# Mutations in a minibinder against a Sphingomonas DUF3168 protein

The target is a DUF3168 domain-containing protein from Sphingomonas, and the sequence shown may be one domain of it. The site is a mostly helical surface, bordered by loops, that mixes nonpolar side chains with polar and basic ones.

Target sequence: MIDQLLNARLKTCIPNVYPSVAPTAYALPCAVYQLLETQVTTDLDGSVGDEGFVTFQISISSESYGQAKILARAIRNSLIIWRENGVETVEWLDEHMMADTTTQATLHRALLFFKFYTTV

Starting binder, 68 residues: SNLPDELRIRLPSPDGKAIASAIVRREDGVYKVDVFLGDELFTFVAAGVDDEFLEDLRDYLREWAAKQ

The binder presents a strand, a loop and a helix to this site. All structures and binding outcomes here come from prediction rather than measurement. Each round mutates the best design so far and is compared with it.

## 1. Y60W+A65L

In the binder's helix, Tyr60 packs against target Gly66, Gln67 and Ile70 and hydrogen-bonds to Gln67, while Ala65 makes no steady contact. After Y60W+A65L, the binder is predicted to bind tighter, and both mutations are carried forward.

Trp60 keeps the packing and hydrogen-bonds to target Ser64 instead; Leu65 also lacks steady contact. Binder Asp56 gains a salt bridge to target Lys69, and binder Phe42 trades target Gln67 for Pro15. Neither mutation can be credited alone.

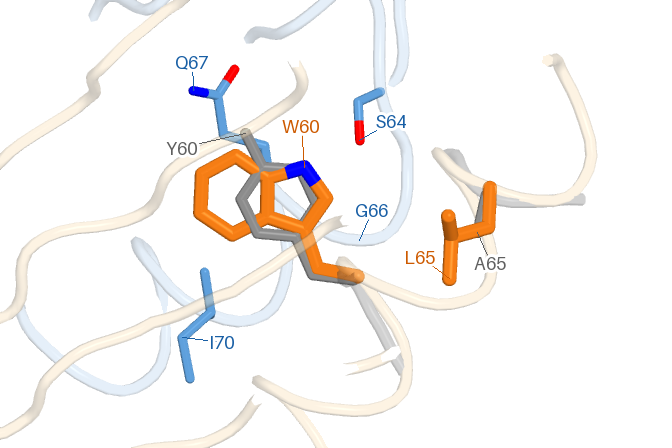
Y60W+A65L, with old side chains in gray, new ones in orange and target Ser64, Gly66, Gln67 and Ile70 in blue. The close-ups each come from a single predicted structure, whose polar contacts are dashed; the text counts only contacts that most of the models share.

## 2. V45K+E63Q

Binder Val45, on the strand, grazes target Thr12, Cys13 and Ala74. Helix residue Glu63 hydrogen-bonds to target Ser64 and the backbone of Tyr65 and Gly66. V45K+E63Q sharply reduces predicted binding.

No reliable complex emerges. Glutamine may accept backbone hydrogen bonds less well than a carboxylate, but the lysine could also be responsible.

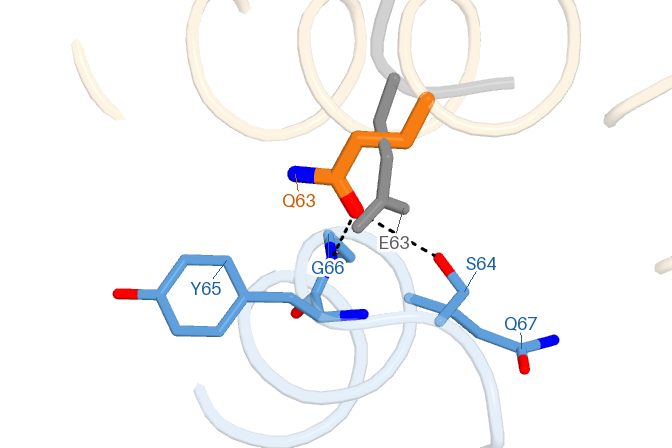
E63Q with target Ser64, Tyr65, Gly66 and Gln67.

## 3. E52H+D56Y

Two acids on the binder's helix form salt bridges: Glu52 with target Arg73, and Asp56 with both Lys69 and Arg73. E52H+D56Y seems to strongly disfavor complex formation in the model.

The binder cannot be placed with confidence. Removing both negative charges plausibly leaves the target's basic pair without partners.

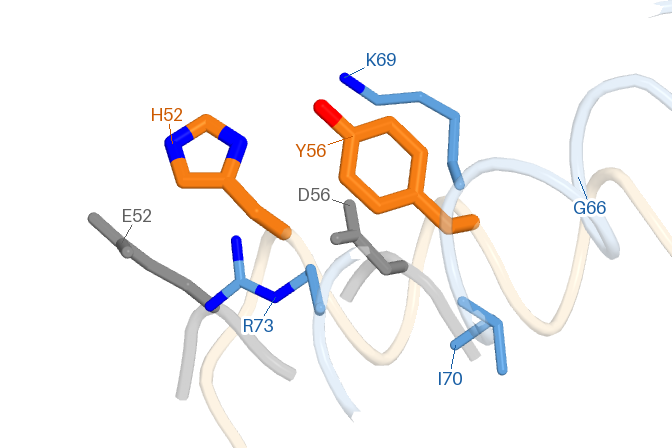
E52H+D56Y with target Gly66, Lys69, Ile70 and Arg73.

## 4. D56Q+L57I

Binder Asp56 bridges target Lys69 and Arg73, and neighboring Leu57 only brushes target Ile70. For predicted binding, D56Q+L57I is very harmful.

The binding mode becomes uncertain. Glutamine cannot form salt bridges, and β-branched isoleucine suits a helix less well than leucine, so either could contribute.

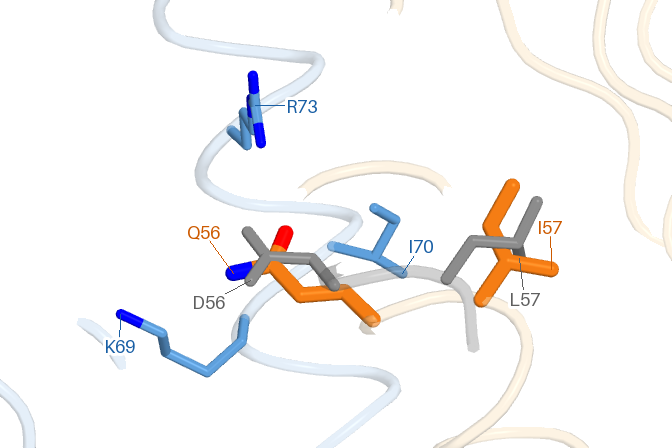
D56Q+L57I with target Lys69, Ile70 and Arg73.

## 5. F44Y+W60L

Phe44, on the binder's strand, rests on target Ile70, Leu71 and Ala74. Binder Trp60 covers target Gly66, Gln67 and Ile70 and hydrogen-bonds to Ser64. The F44Y+W60L variant shows greatly reduced binding in the prediction.

No dependable arrangement is found. A hydroxyl may be costly on this nonpolar patch, and leucine offers neither a broad ring nor a side-chain hydrogen bond.

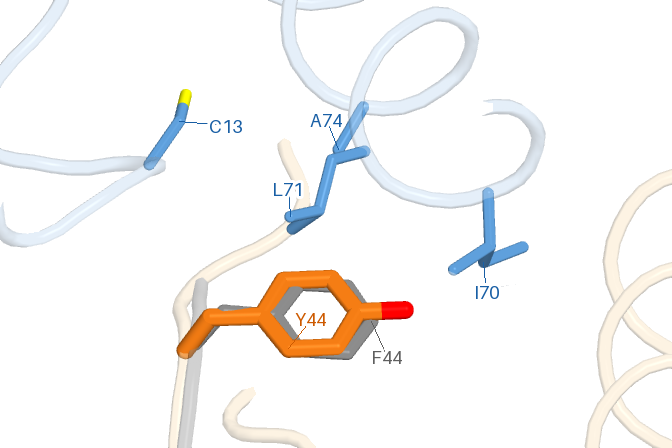
F44Y, overlaid on the earlier design's pose, with target Cys13, Ile70, Leu71 and Ala74.

## 6. E52K

Binder Glu52 forms a salt bridge with target Arg73. The computed verdict on E52K is a loss.

Lys52 makes only glancing contact with Arg73, and binder Phe42 loses its packing on target Pro15, Pro29 and Leu71. Repulsion between like charges may shift the binder enough to loosen the strand.

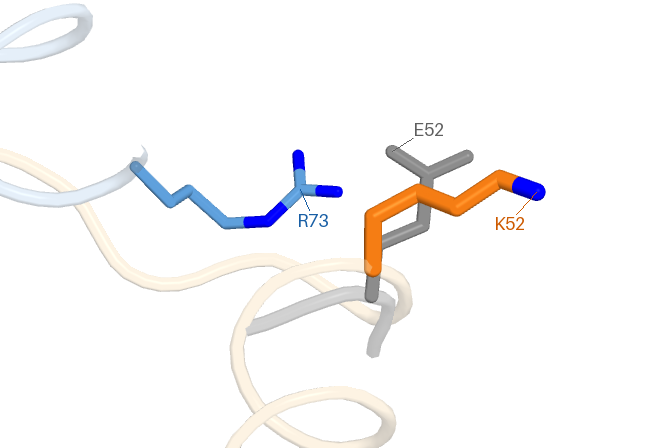
E52K with target Arg73.

## 7. E63R

Binder Glu63 accepts hydrogen bonds from target Ser64 and the backbone of Tyr65 and Gly66, where a target helix begins. After E63R, the binder is expected to bind far more loosely.

The model yields no confident complex. Exposed backbone NH groups at the start of a helix favor an acceptor, which arginine's side chain is not. This would also fit the result with glutamine in round 2.

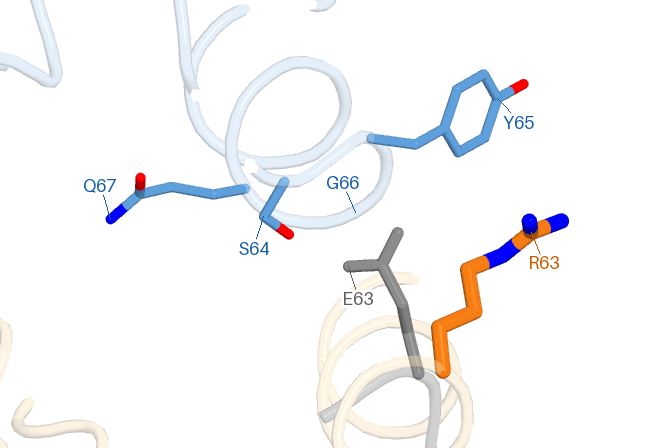
E63R with target Ser64, Tyr65, Gly66 and Gln67.

## 8. D56Q

Binder Asp56, the partner of target Lys69 and Arg73, is now mutated alone. D56Q reduces predicted binding.

Gln56 only skims target Lys69, Ile70 and Arg73. Binder Asp50 picks up a salt bridge to Arg73, apparently without making up for the missing charge. The loss is smaller than in round 4, suggesting that L57I adds a cost there.

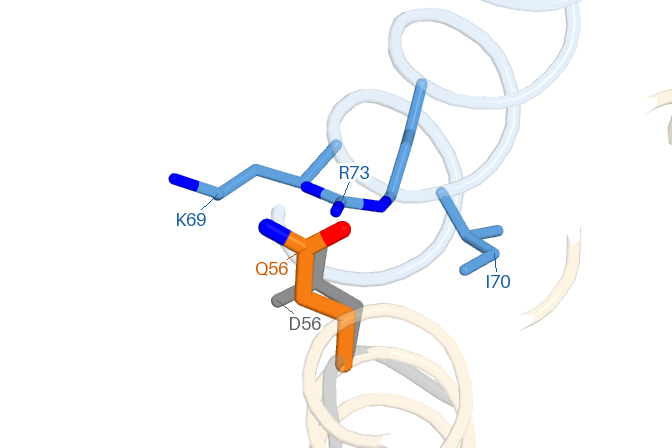
D56Q with target Lys69, Ile70 and Arg73.

## 9. G48F

Gly48, in the binder's loop, has only marginal contact with target Asn77. G48F seems to favor complex formation in the model and is carried forward.

Phe48 packs against target Asn77 and Ile81, and its backbone hydrogen-bonds to Asn77. The ring probably helps by covering surface that glycine leaves open. The gain comes despite the loss of the salt bridge between binder Glu52 and target Arg73.

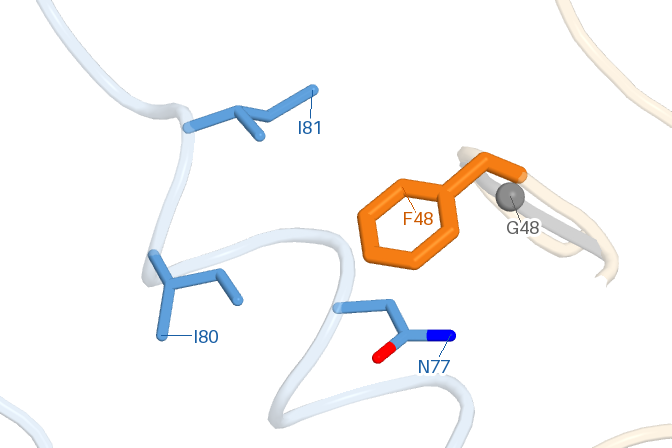
G48F with target Asn77, Ile80 and Ile81.

## 10. F44L+F53Y

Binder Phe44 contacts target Ile70, Leu71 and Ala74, while Phe53, in the helix, lies against target Ile70 and Arg73. For binding, F44L+F53Y is predicted to be very harmful.

Leu44 no longer reaches Ala74, although Tyr53 keeps both partners. Binder Phe42 loses target Leu71, and binder Phe48 loses Ile81 and its hydrogen bond. The aromatic cluster seems to depend on a close fit, which either mutation might disturb.

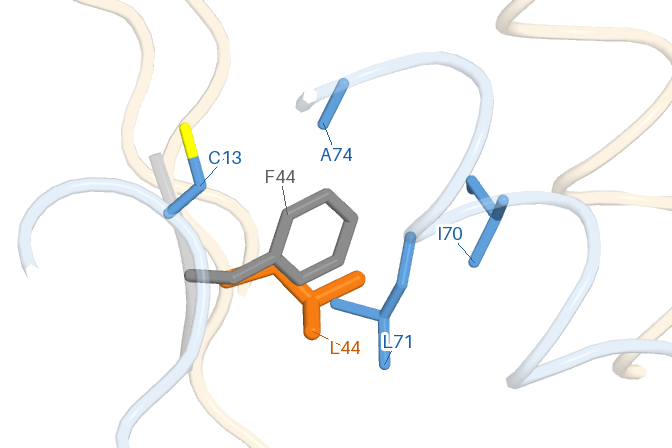
F44L with target Cys13, Ile70, Leu71 and Ala74.

## 11. F44L+W60Q

Binder Phe44 and Trp60 both pack on target Ile70, with Phe44 extending to Leu71 and Ala74, and Trp60 to Ser64, Gly66 and Gln67. The F44L+W60Q variant shows much weaker computed binding.

Leu44 retains only Ile70, and Gln60 packs on target Gly66 and Lys69. Neither Gln60 nor binder Glu63 hydrogen-bonds to target Ser64. Losing two rings probably uncovers much of the nonpolar patch, though their shares cannot be separated.

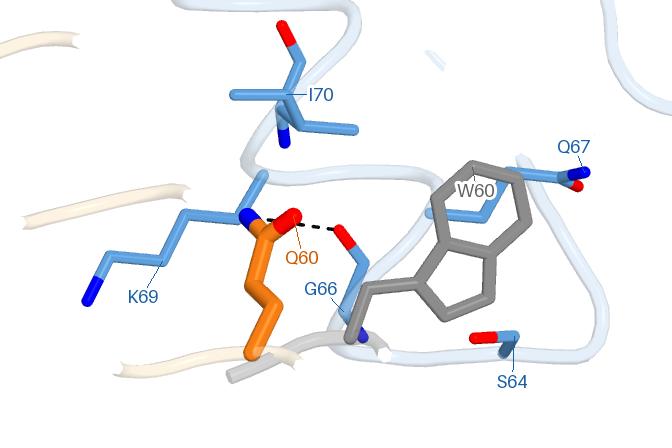
W60Q with target Ser64, Gly66, Gln67, Lys69 and Ile70.

## 12. W60Y

W60Y restores the starting residue in place of binder Trp60, which packs on target Gly66, Gln67 and Ile70 and hydrogen-bonds to Ser64. The predicted verdict is neutral, and Trp60 stays.

Tyr60 covers the same patch and hydrogen-bonds to Gln67. Either ring appears adequate, so the gain in round 1 cannot simply be assigned to tryptophan.

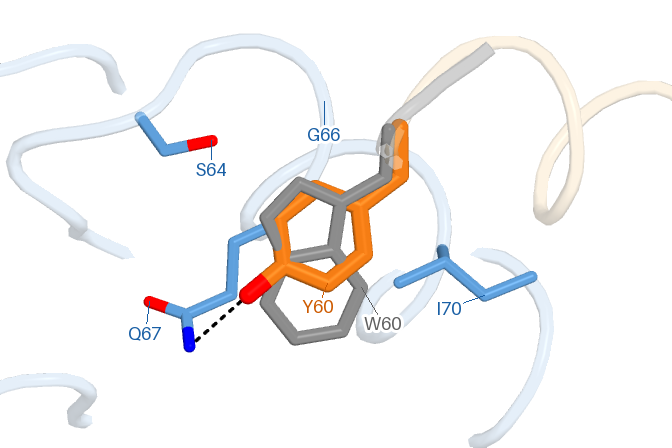
W60Y with target Ser64, Gly66, Gln67 and Ile70.

## 13. V45Y

Binder Val45 sits in light contact with target Thr12, Cys13 and Ala74. After V45Y, the binder is predicted to bind about as before, and Val45 is retained.

Tyr45 forms a backbone-to-backbone hydrogen bond with target Cys13, while binder Phe48 loses its bond to target Asn77. The two changes may offset each other.

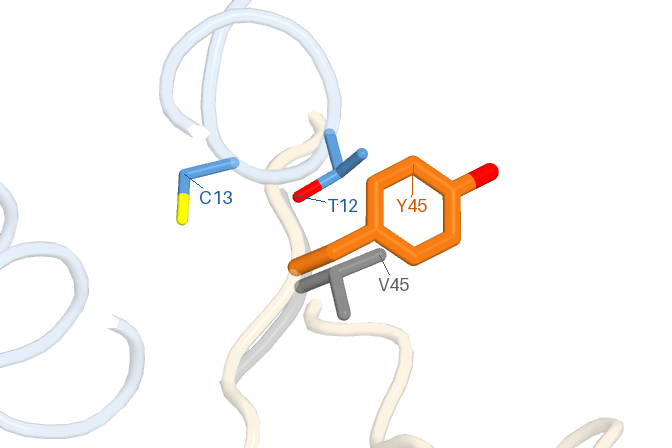
V45Y with target Thr12 and Cys13.

## 14. F53A

Binder Phe53 packs against target Ile70 and Arg73. F53A greatly reduces predicted binding.

Ala53 hardly reaches either residue. Binder Asp56 stops packing on Arg73, and binder Phe48 loses target Ile81 and its hydrogen bond to Asn77. The ring at position 53 probably both fills space and supports neighboring contacts.

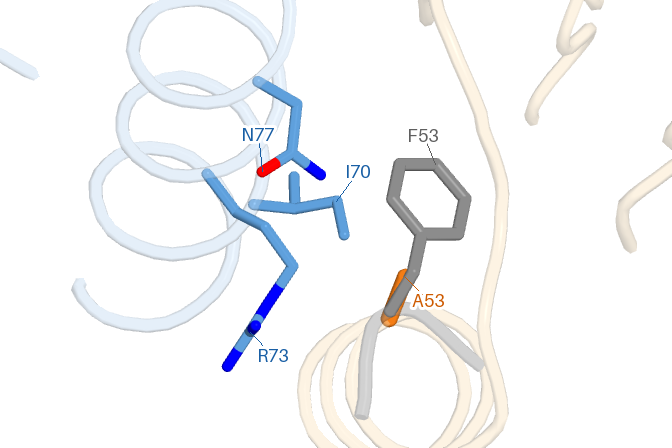
F53A with target Ile70, Arg73 and Asn77.

## 15. F48Y

Binder Phe48 lies on target Asn77 and Ile81, with a backbone hydrogen bond to Asn77. F48Y seems to leave modelled complex formation essentially unaffected, and Phe48 stays.

Tyr48 packs on and hydrogen-bonds to Asn77 but gives up Ile81. This partly polar surface apparently accepts either ring.

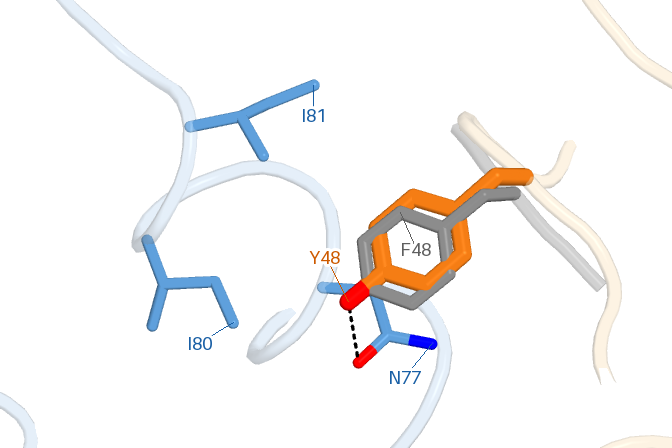
F48Y with target Asn77, Ile80 and Ile81.

## 16. F53Q

The ring of binder Phe53 covers target Ile70 and lies against Arg73. For predicted binding, F53Q is very harmful.

No trustworthy placement is obtained. Glutamine is longer than alanine but polar and flexible, so the two results together suggest a need for nonpolar bulk.

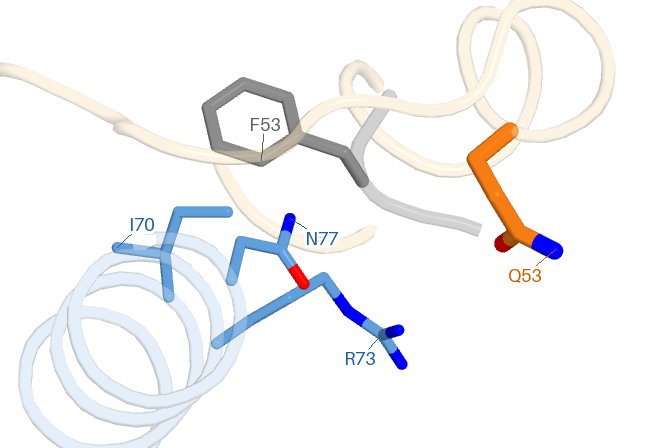
F53Q, overlaid on the earlier design's pose, with target Ile70, Arg73 and Asn77.

## 17. F42L+D56E

Phe42, on the binder's strand, packs on target Pro15, Pro29 and Leu71, and binder Asp56 bridges target Lys69 and Arg73. The F42L+D56E variant shows reduced binding in the prediction.

Leu42 loses all three partners and only grazes target Gln67. Glu56 keeps the salt bridge to Arg73 but not to Lys69. Lost packing, a less well-placed carboxylate or both could account for the decline.

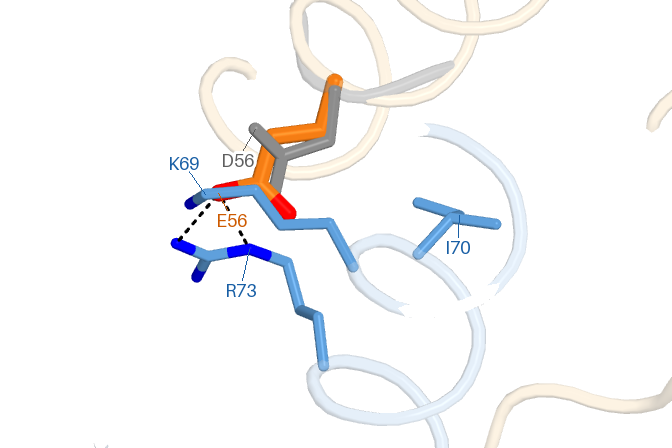
D56E with target Lys69, Ile70 and Arg73.

## The best design

The best design comes from round 9 and carries G48F+Y60W+A65L. It is predicted to bind far better than the starting binder, with a confidently modelled interface.

Final sequence: SNLPDELRIRLPSPDGKAIASAIVRREDGVYKVDVFLGDELFTFVAAFVDDEFLEDLRDWLREWLAKQ

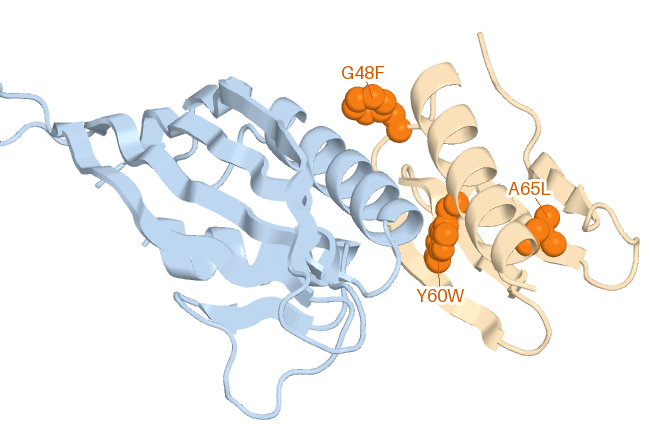
The whole final complex, with the target in pale blue, the binder in pale orange and side chains that differ from the start as orange spheres.

## What the target wants from a binder

The predictions favor an aromatic cluster over target Ile70, Leu71 and Ala74 and the nearby prolines, supplied by binder Phe42, Phe44 and Phe53. The evidence is clearest for Phe53, since the other two are mutated only in pairs. Tryptophan or tyrosine suits binder position 60, over target Gly66 and Gln67, and phenylalanine or tyrosine suits position 48, against target Asn77.

They also favor two well-placed acids: binder Asp56 facing target Lys69 and Arg73, and binder Glu63 at target Ser64, Tyr65 and Gly66. The salt bridge from binder Glu52 appears dispensable, and position 45 tolerates valine or tyrosine.

The predictions argue against positive charge at binder positions 52 and 63, a neutral residue at 56, and small or polar replacements at 53. Every variant that replaces the ring at 42, 44 or 60 with a nonaromatic side chain also has weaker predicted binding, though always alongside a second mutation.